Target, the HPt domain-containing protein from Bordetella genomosp. 9 (possibly one domain of it): MTLQIDHASLADLYPDPEDRRAFLRRANEILRQDRCALQDALTKHAYPVAADVSHRIQGTLAFLTGDAEGASALLAPVADAARRHRKESPGRCHPDDAQAPDGIDADADADTDTVRAITSAIGGIVEIEASLAALVHAIGRTG

Starting binder, a 67-residue minibinder: MSLKEQVEYLKEKAKKMENYKVFDQIYAKLNGMVDLLFPPDDEEGIELKKEIEEIKEDYLEYIKRLQ

Modelled complex:
């Protein structure tokens, strides 16, 4: 299932192409910032933050695409994986000497599925960002 | 359909939703709509966020009672 921007709904909300273009630009920036925040949180093992950001991105995508099921399919597995790691004490895994492999080595298949879910989610978000940028450009040509 | 009407729709539907995943999908979408449509300090957006949170709290209580 590939998420796609719901063009008709956006045109109804913003009939003026200039307003629509400005909205799409803002949405693209918010999504990029959230994707970066998600990637940063995951890299730092800040799993409560990662879960919260994933859920926020899910909502943004659900609105932009009109496909709440598709947005959930893309982002909920990331949030669920982050929540499974939340029981660990926050901040206790920061030392460089702590050896981060304990969460990875215990469930290789679960970790593989988690990595796959994260990779799919980031890829899907990047595709929507590209679609938003393309729409911003296309509206500028026609307007 | 206005965002306020969509929030009322969620409130009425929440009483019959047995699947938290479906409820959460609608909840996430409504939050995304408010986040994208309103600046963070807009009074209408803040009020809608409060309403959406109240619906979620009521729904979580409802689901608890079904256990």

HPt domains are best known for relaying phosphoryl groups in bacterial signalling. The binder met this one on a mostly helical surface. At its center lay a greasy patch that included the target's Phe23, Ala27, Ile30, Phe63 and Leu64, with the loop residue Tyr14 beside it. Toward one side sat the more polar His55, Arg56 and Gln58, and further along were Ala68, Glu69 and Ser72.

The binder reached this surface with its second helix. Leu36 and Leu37 covered the greasy patch, Met33 touched the target's Phe63, and Lys29 rested against Ala62. Tyr27 lay on His55, Asp24 hydrogen-bonded to that same histidine, and Gln25 hydrogen-bonded to Ser72.

Structures and outcomes here are all computed, not measured: each verdict on binding reflects how a structure prediction model judged the interface. Each variant carried one replacement and was compared with the template, meaning the best design so far.

## Phe38 to Trp

In this binder, p.Phe38Trp was predicted to reduce binding, so the template kept its phenylalanine. Phe38 sat in the loop just after the second helix and made only slight contact with the target's Arg26. The model did not settle on a placement for the tryptophan variant. The larger ring may have been hard to fit here, though so small a contact explains little.

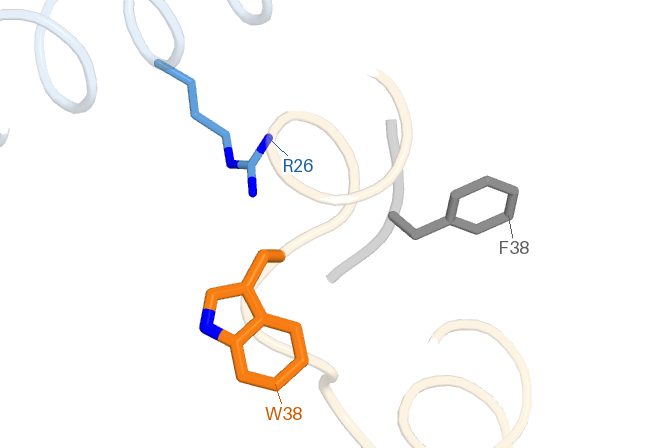
Close-up of p.Phe38Trp near the target's Arg26, with the old side chain gray, the new one orange and the target blue, the variant laid onto the template's pose. Throughout, dashed lines are the polar contacts of just the one model drawn; the text goes by what most predictions agree on, which may be fewer bonds.

## Leu36 to His

The p.Leu36His variant was expected to bind the target less tightly than the template, and it was set aside. Leu36 was buried among the target's Phe23, Ala27, Thr60, Phe63 and Leu64, while its backbone hydrogen-bonded to Arg26. With histidine there, no dependable placement emerged. A polar ring is probably a poor substitute for an oily side chain in such greasy surroundings.

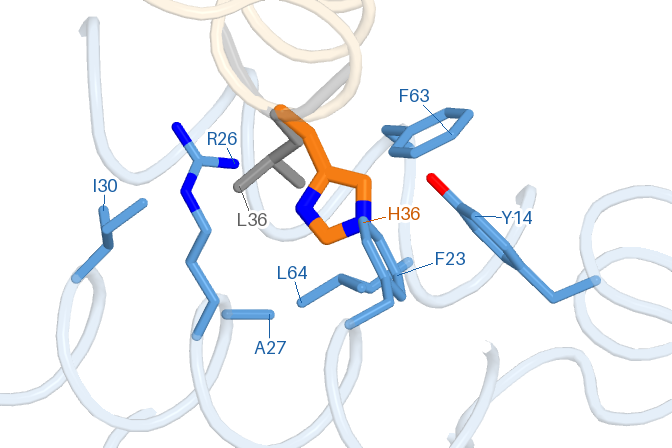
Close-up of p.Leu36His, laid onto the template's pose, with the target's Tyr14, Phe23, Arg26, Ala27, Ile30, Phe63 and Leu64.

## Tyr27 to Phe

The modelled effect of p.Tyr27Phe on binding was unfavorable, and tyrosine stayed. In the template, Tyr27 lay against the target's His55. Phenylalanine keeps the aromatic ring and loses only the hydroxyl, yet the model could not place this variant with confidence. The hydroxyl's polarity may matter near histidine, but no hydrogen bond from it was seen, so the cause remains open.

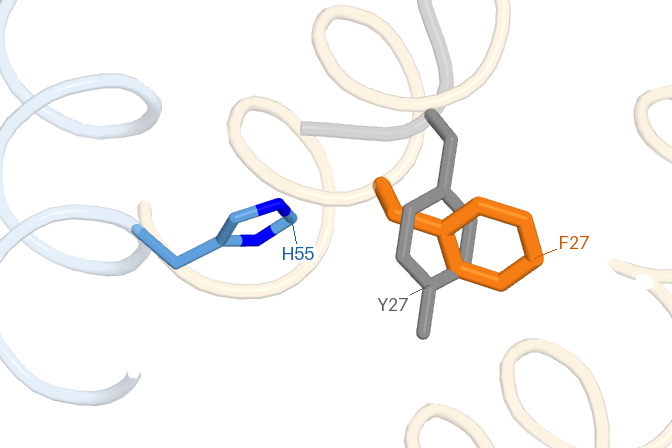
Close-up of p.Tyr27Phe beside the target's His55.

## Ala28 to Glu

In this binder, p.Ala28Glu was predicted to reduce binding, and the template was unchanged. Ala28 faced the target from the second helix, just grazing His55, Gln58 and Gly59. The glutamate variant had no trustworthy placement. The likeliest reason is size: a methyl group was exchanged for a much longer side chain where the two proteins already came close.

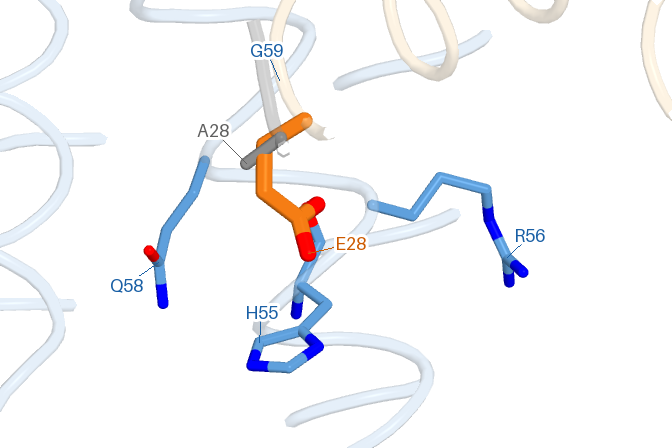
Close-up of p.Ala28Glu with the target's His55, Arg56, Gln58 and Gly59.

## Asp24 to Phe

The p.Asp24Phe variant was expected to bind the target less tightly than the template, which kept its aspartate. Asp24 both hydrogen-bonded to and lay against the target's His55. Phenylalanine can offer a ring to histidine, but neither a charge nor a side-chain hydrogen bond. The model found no reliable pose for it, and losing that polar interaction is a reasonable explanation.

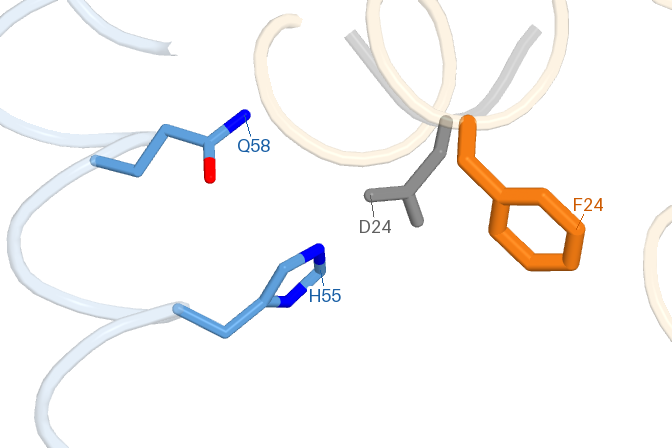
Close-up of p.Asp24Phe, laid onto the template's pose, with the target's His55 and Gln58.

## Ala28 to Tyr

The modelled effect of p.Ala28Tyr on binding was unfavorable, so alanine remained. This was the same spot, lightly touching the target's His55, Gln58 and Gly59, now given a bulky aromatic in place of a charged chain. Again the placement was uncertain. Since glutamate and tyrosine share little besides being much larger than alanine, shortage of space seems the simplest inference.

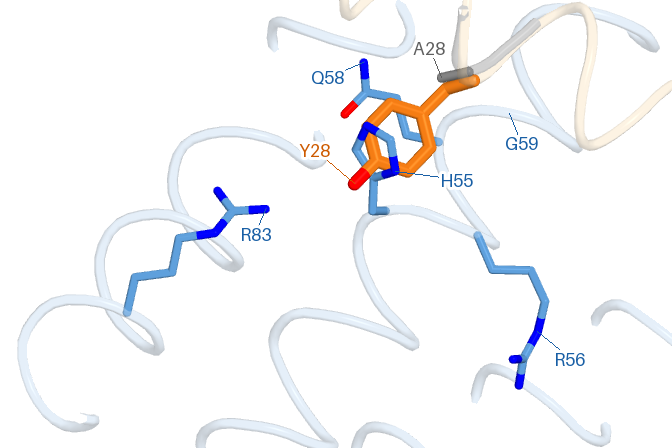
Close-up of p.Ala28Tyr, laid onto the template's pose, with the target's His55, Arg56, Gln58, Gly59 and Arg83.

## Lys29 to Tyr

In this binder, p.Lys29Tyr was predicted to boost binding, and it was carried forward into the template. Lys29 had rested only against the target's Ala62. Tyr29 kept that contact and added Phe63, while the binder's unchanged Leu36 also gained contact with Ile30. An aromatic ring probably suits this greasy neighborhood better than a flexible, charged chain.

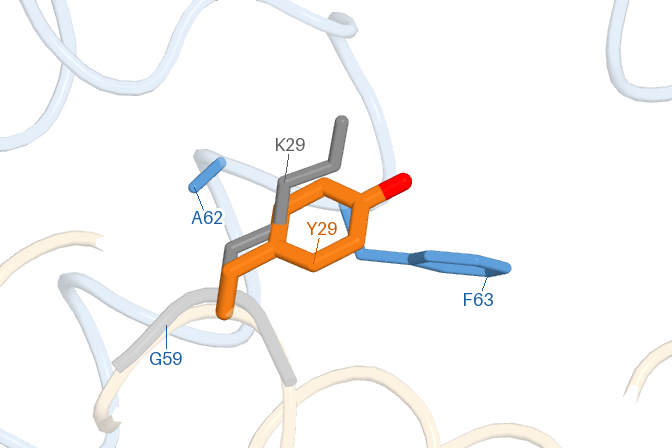
Close-up of p.Lys29Tyr with the target's Gly59, Ala62 and Phe63.

## Leu37 to Gln

The p.Leu37Gln variant was expected to bind the target far less tightly than the template, so leucine was kept. In the template that now carried Tyr29, Leu37 nestled among the target's Leu13, Tyr14, Phe23 and Phe63. No confident arrangement was found for glutamine. It is similar in size to leucine but polar, and so probably ill suited to these mostly greasy neighbors.

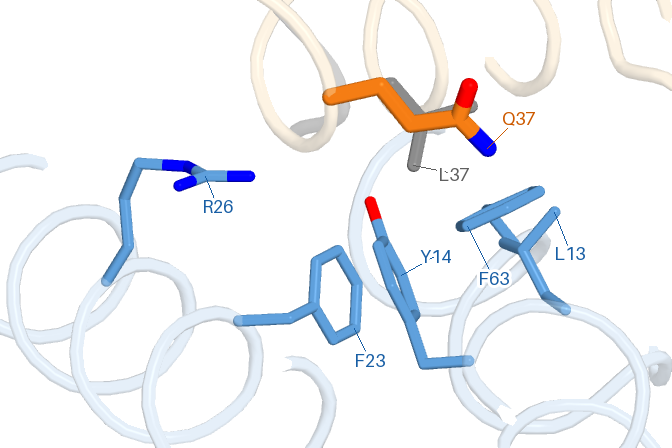
Close-up of p.Leu37Gln, laid onto the template's pose, with the target's Leu13, Tyr14, Phe23, Arg26 and Phe63.

## Val22 to Lys

The modelled effect of p.Val22Lys on binding was strongly favorable, and Lys22 joined Tyr29 in the template. Contacts do not explain this result: neither valine nor lysine at this position, near the start of the second helix, held a steady contact with the target. A charged side chain may simply suit an exposed position better than an oily one, but that is a guess.

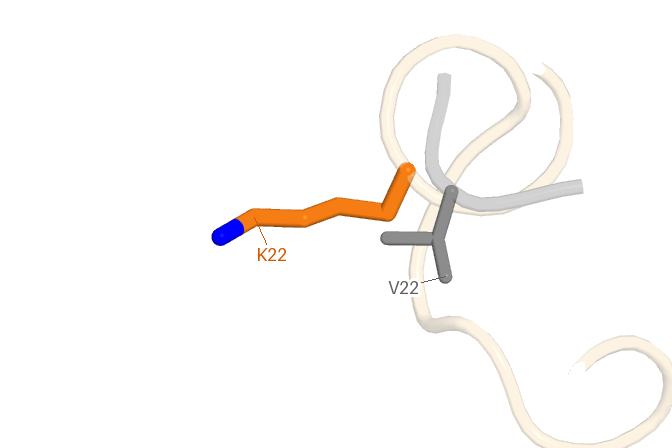
Close-up of p.Val22Lys, where no target residue is close enough to be drawn.

## Tyr29 to Lys

In this binder, p.Tyr29Lys was predicted to reduce binding, and the template held on to tyrosine. This replacement restored the original residue, now alongside Lys22. Lys29 touched the target's Ala62 and Phe63, just as Tyr29 did, so a tally of neighbors does not separate the two. The kind of contact may: lysine has no aromatic ring to lay against phenylalanine.

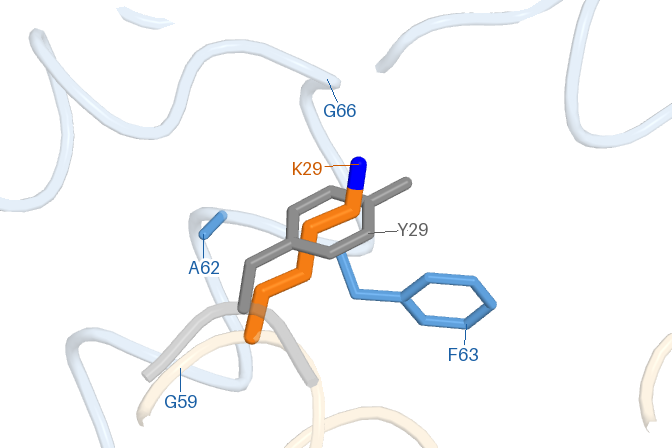
Close-up of p.Tyr29Lys with the target's Gly59, Ala62, Phe63 and Gly66.

## Asp24 to Asn

The p.Asp24Asn variant was expected to bind the target far less tightly than the template, and aspartate stayed. Asparagine is nearly the same size as aspartate and can still hydrogen-bond, but it carries no negative charge. The template's link to the target's His55 was not confidently reproduced. That points to the charge as the feature that mattered, though only by inference.

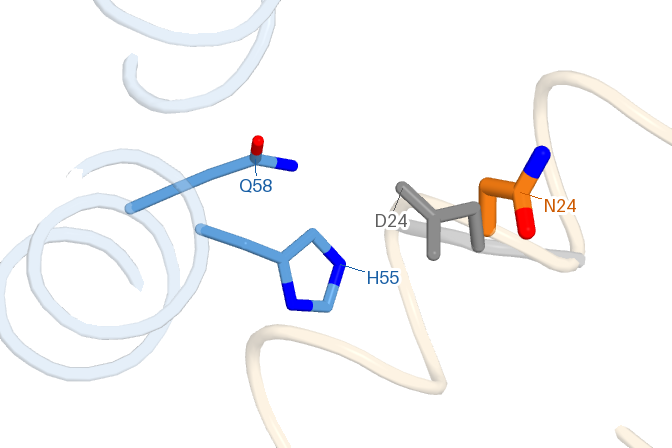
Close-up of p.Asp24Asn, laid onto the template's pose, with the target's His55 and Gln58.

## Tyr27 to Asp

The modelled effect of p.Tyr27Asp on binding was strongly unfavorable, leaving the template as it was. Tyr27 lay broadly on the target's His55, whereas Asp27 only brushed it. A short acidic side chain cannot supply the surface of an aromatic ring, and its charge evidently did not make up the difference in the model.

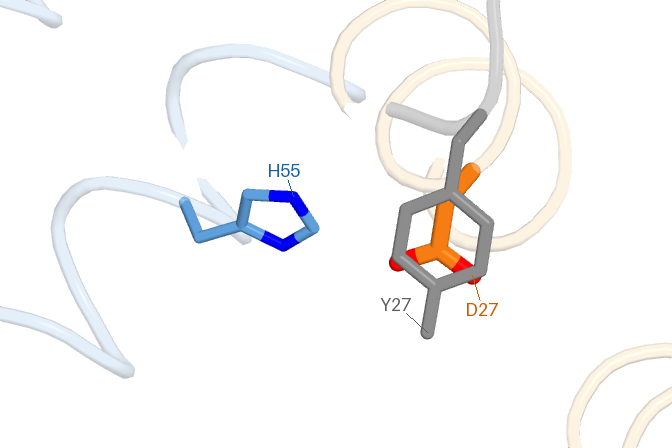
Close-up of p.Tyr27Asp beside the target's His55.

## Leu37 to Gln, with Lys22 in place

In this binder, p.Leu37Gln was predicted to reduce binding sharply, and leucine was retained. The replacement had been modelled before Lys22 arrived; here it met the updated template. Leu37 was packed against the target's Tyr14 and Phe63. Gln37 was placed this time, but made only faint contact with Leu13, Tyr14, Arg26 and Phe63, consistent with a polar group fitting poorly in a greasy spot.

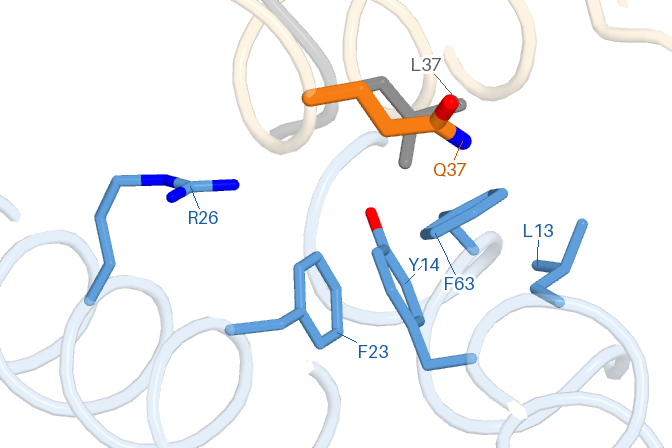
Close-up of p.Leu37Gln with the target's Leu13, Tyr14, Phe23, Arg26 and Phe63.

## Asp35 to Ile

The p.Asp35Ile variant was expected to bind the target about as well as the template, and it was not carried forward. Asp35 had only slight contact with the target's Arg26, Ile30 and Arg56. Ile35 packed more firmly, against Ile30, Arg56 and Thr60. Perhaps the added greasy contact was offset by losing a negative charge near the arginines.

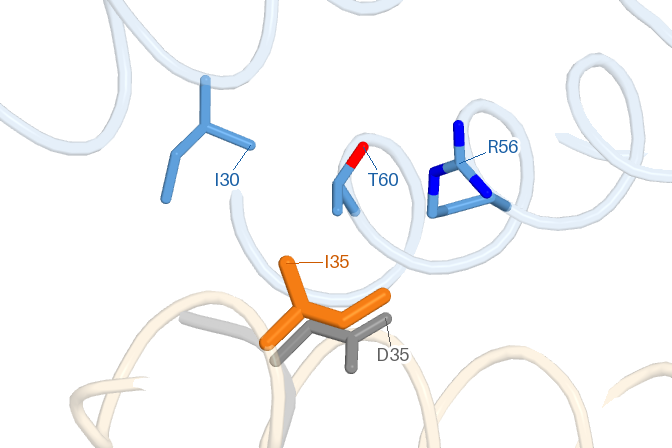
Close-up of p.Asp35Ile with the target's Ile30, Arg56 and Thr60.

## Phe38 to Glu

The modelled effect of p.Phe38Glu on binding was strongly unfavorable, so phenylalanine stayed. In the current template Phe38 had no steady contact with the target, and the glutamate variant had no confident placement. Lost target contacts therefore cannot account for the drop. Phe38 may instead help the binder hold its own shape, a role a charged side chain would fill poorly.

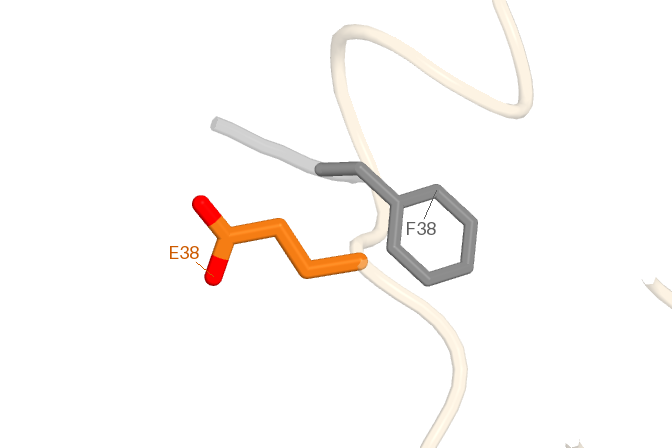
Close-up of p.Phe38Glu, where no target residue is close enough to be drawn.

## Ala28 to Leu

In this binder, p.Ala28Leu was predicted to reduce binding sharply, and alanine was kept. Ala28 now sat snugly against the target's Gln58. Leucine is oily like alanine, only bigger, yet the model could not place it reliably. After a charged residue and an aromatic one, this result also fits a position with little room to spare.

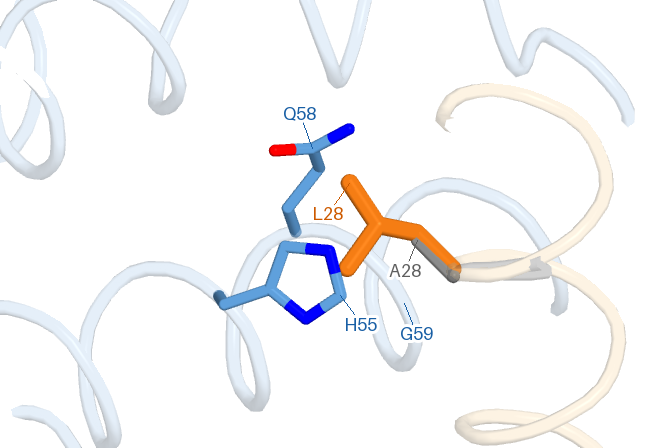
Close-up of p.Ala28Leu, laid onto the template's pose, with the target's His55, Gln58 and Gly59.

## Tyr29 to Ala

The p.Tyr29Ala variant was expected to bind the target far less tightly than the template, which kept Tyr29. Cutting the side chain back to a methyl group removed the ring that had covered the target's Ala62 and Phe63, and no dependable pose remained. Alanine is probably too small to fill that space.

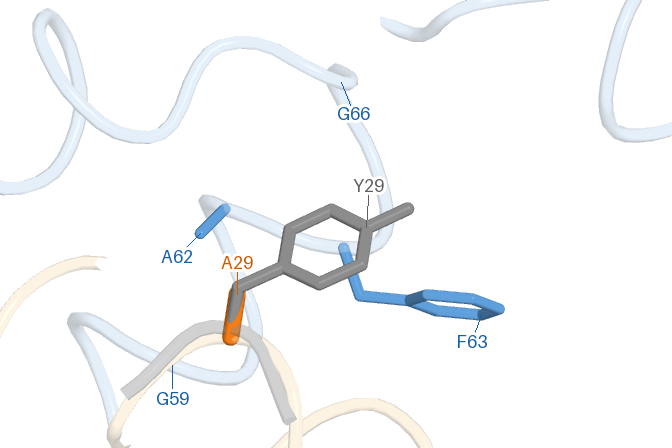
Close-up of p.Tyr29Ala with the target's Gly59, Ala62, Phe63 and Gly66.

## Asp24 to Gln

The modelled effect of p.Asp24Gln on binding was strongly unfavorable, and aspartate remained. Glutamine is longer than aspartate and uncharged, though still able to hydrogen-bond. As with asparagine, the model gave no confident replacement for the template's interaction with the target's His55. Loss of the negative charge is the reason that fits all three residues modelled here.

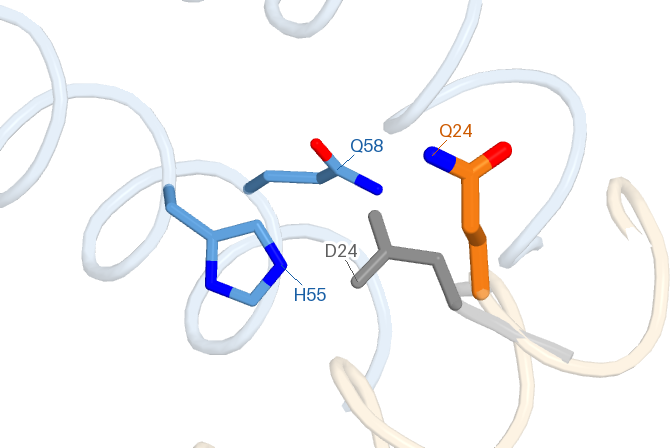
Close-up of p.Asp24Gln, laid onto the template's pose, with the target's His55 and Gln58.

## Tyr29 to Leu

In this binder, p.Tyr29Leu was predicted to reduce binding, so the template stood. Leu29 still packed against the target's Ala62 and Phe63, the same pair that Tyr29 touched. Greasiness alone therefore seems not to be enough; an aromatic ring probably offers these neighbors a better surface.

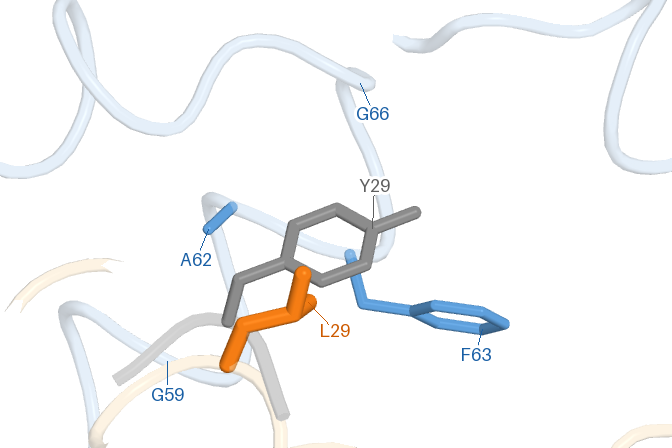
Close-up of p.Tyr29Leu with the target's Gly59, Ala62, Phe63 and Gly66.

## The resulting design

The best design overall carried two replacements, p.Lys29Tyr and p.Val22Lys, and was predicted to bind far more tightly than the starting binder: MSLKEQVEYLKEKAKKMENYKKFDQIYAYLNGMVDLLFPPDDEEGIELKKEIEEIKEDYLEYIKRLQ

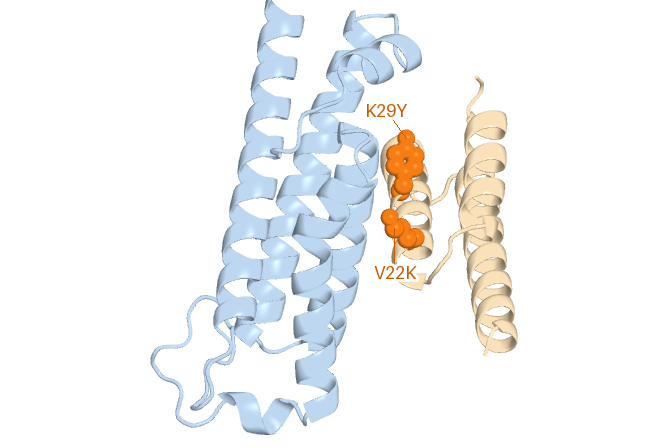
The whole final complex, with the target pale blue, the binder pale orange, and the side chains that differ from the start shown as orange spheres.

## What this target wants from a binder

The predictions favor a helix that lays greasy side chains over the target's central patch and places a negative charge at its polar edge. Leucine is favored at positions 36 and 37, facing Phe23, Phe63 and their neighbors; the polar residues modelled there, histidine at 36 and glutamine at 37, both did worse. Position 29 favors tyrosine against Ala62 and Phe63, ahead of lysine, leucine and alanine.

Near the target's His55, the predictions favor aspartate at position 24, where uncharged residues fell short even when they could hydrogen-bond. They also favor tyrosine at 27, where neither phenylalanine nor aspartate matched it. Position 28 should stay small, since every larger side chain modelled there was unfavorable. Met33 and Gln25 also touch the target, but no replacement probed them.

Away from the main contacts, the advice is less certain. Lysine at 22 was strongly favored without touching the target, and phenylalanine at 38 was preferred over tryptophan and glutamate for reasons the contacts do not show. Position 35 accepted isoleucine without gain, a reminder that extra contact does not always mean tighter predicted binding.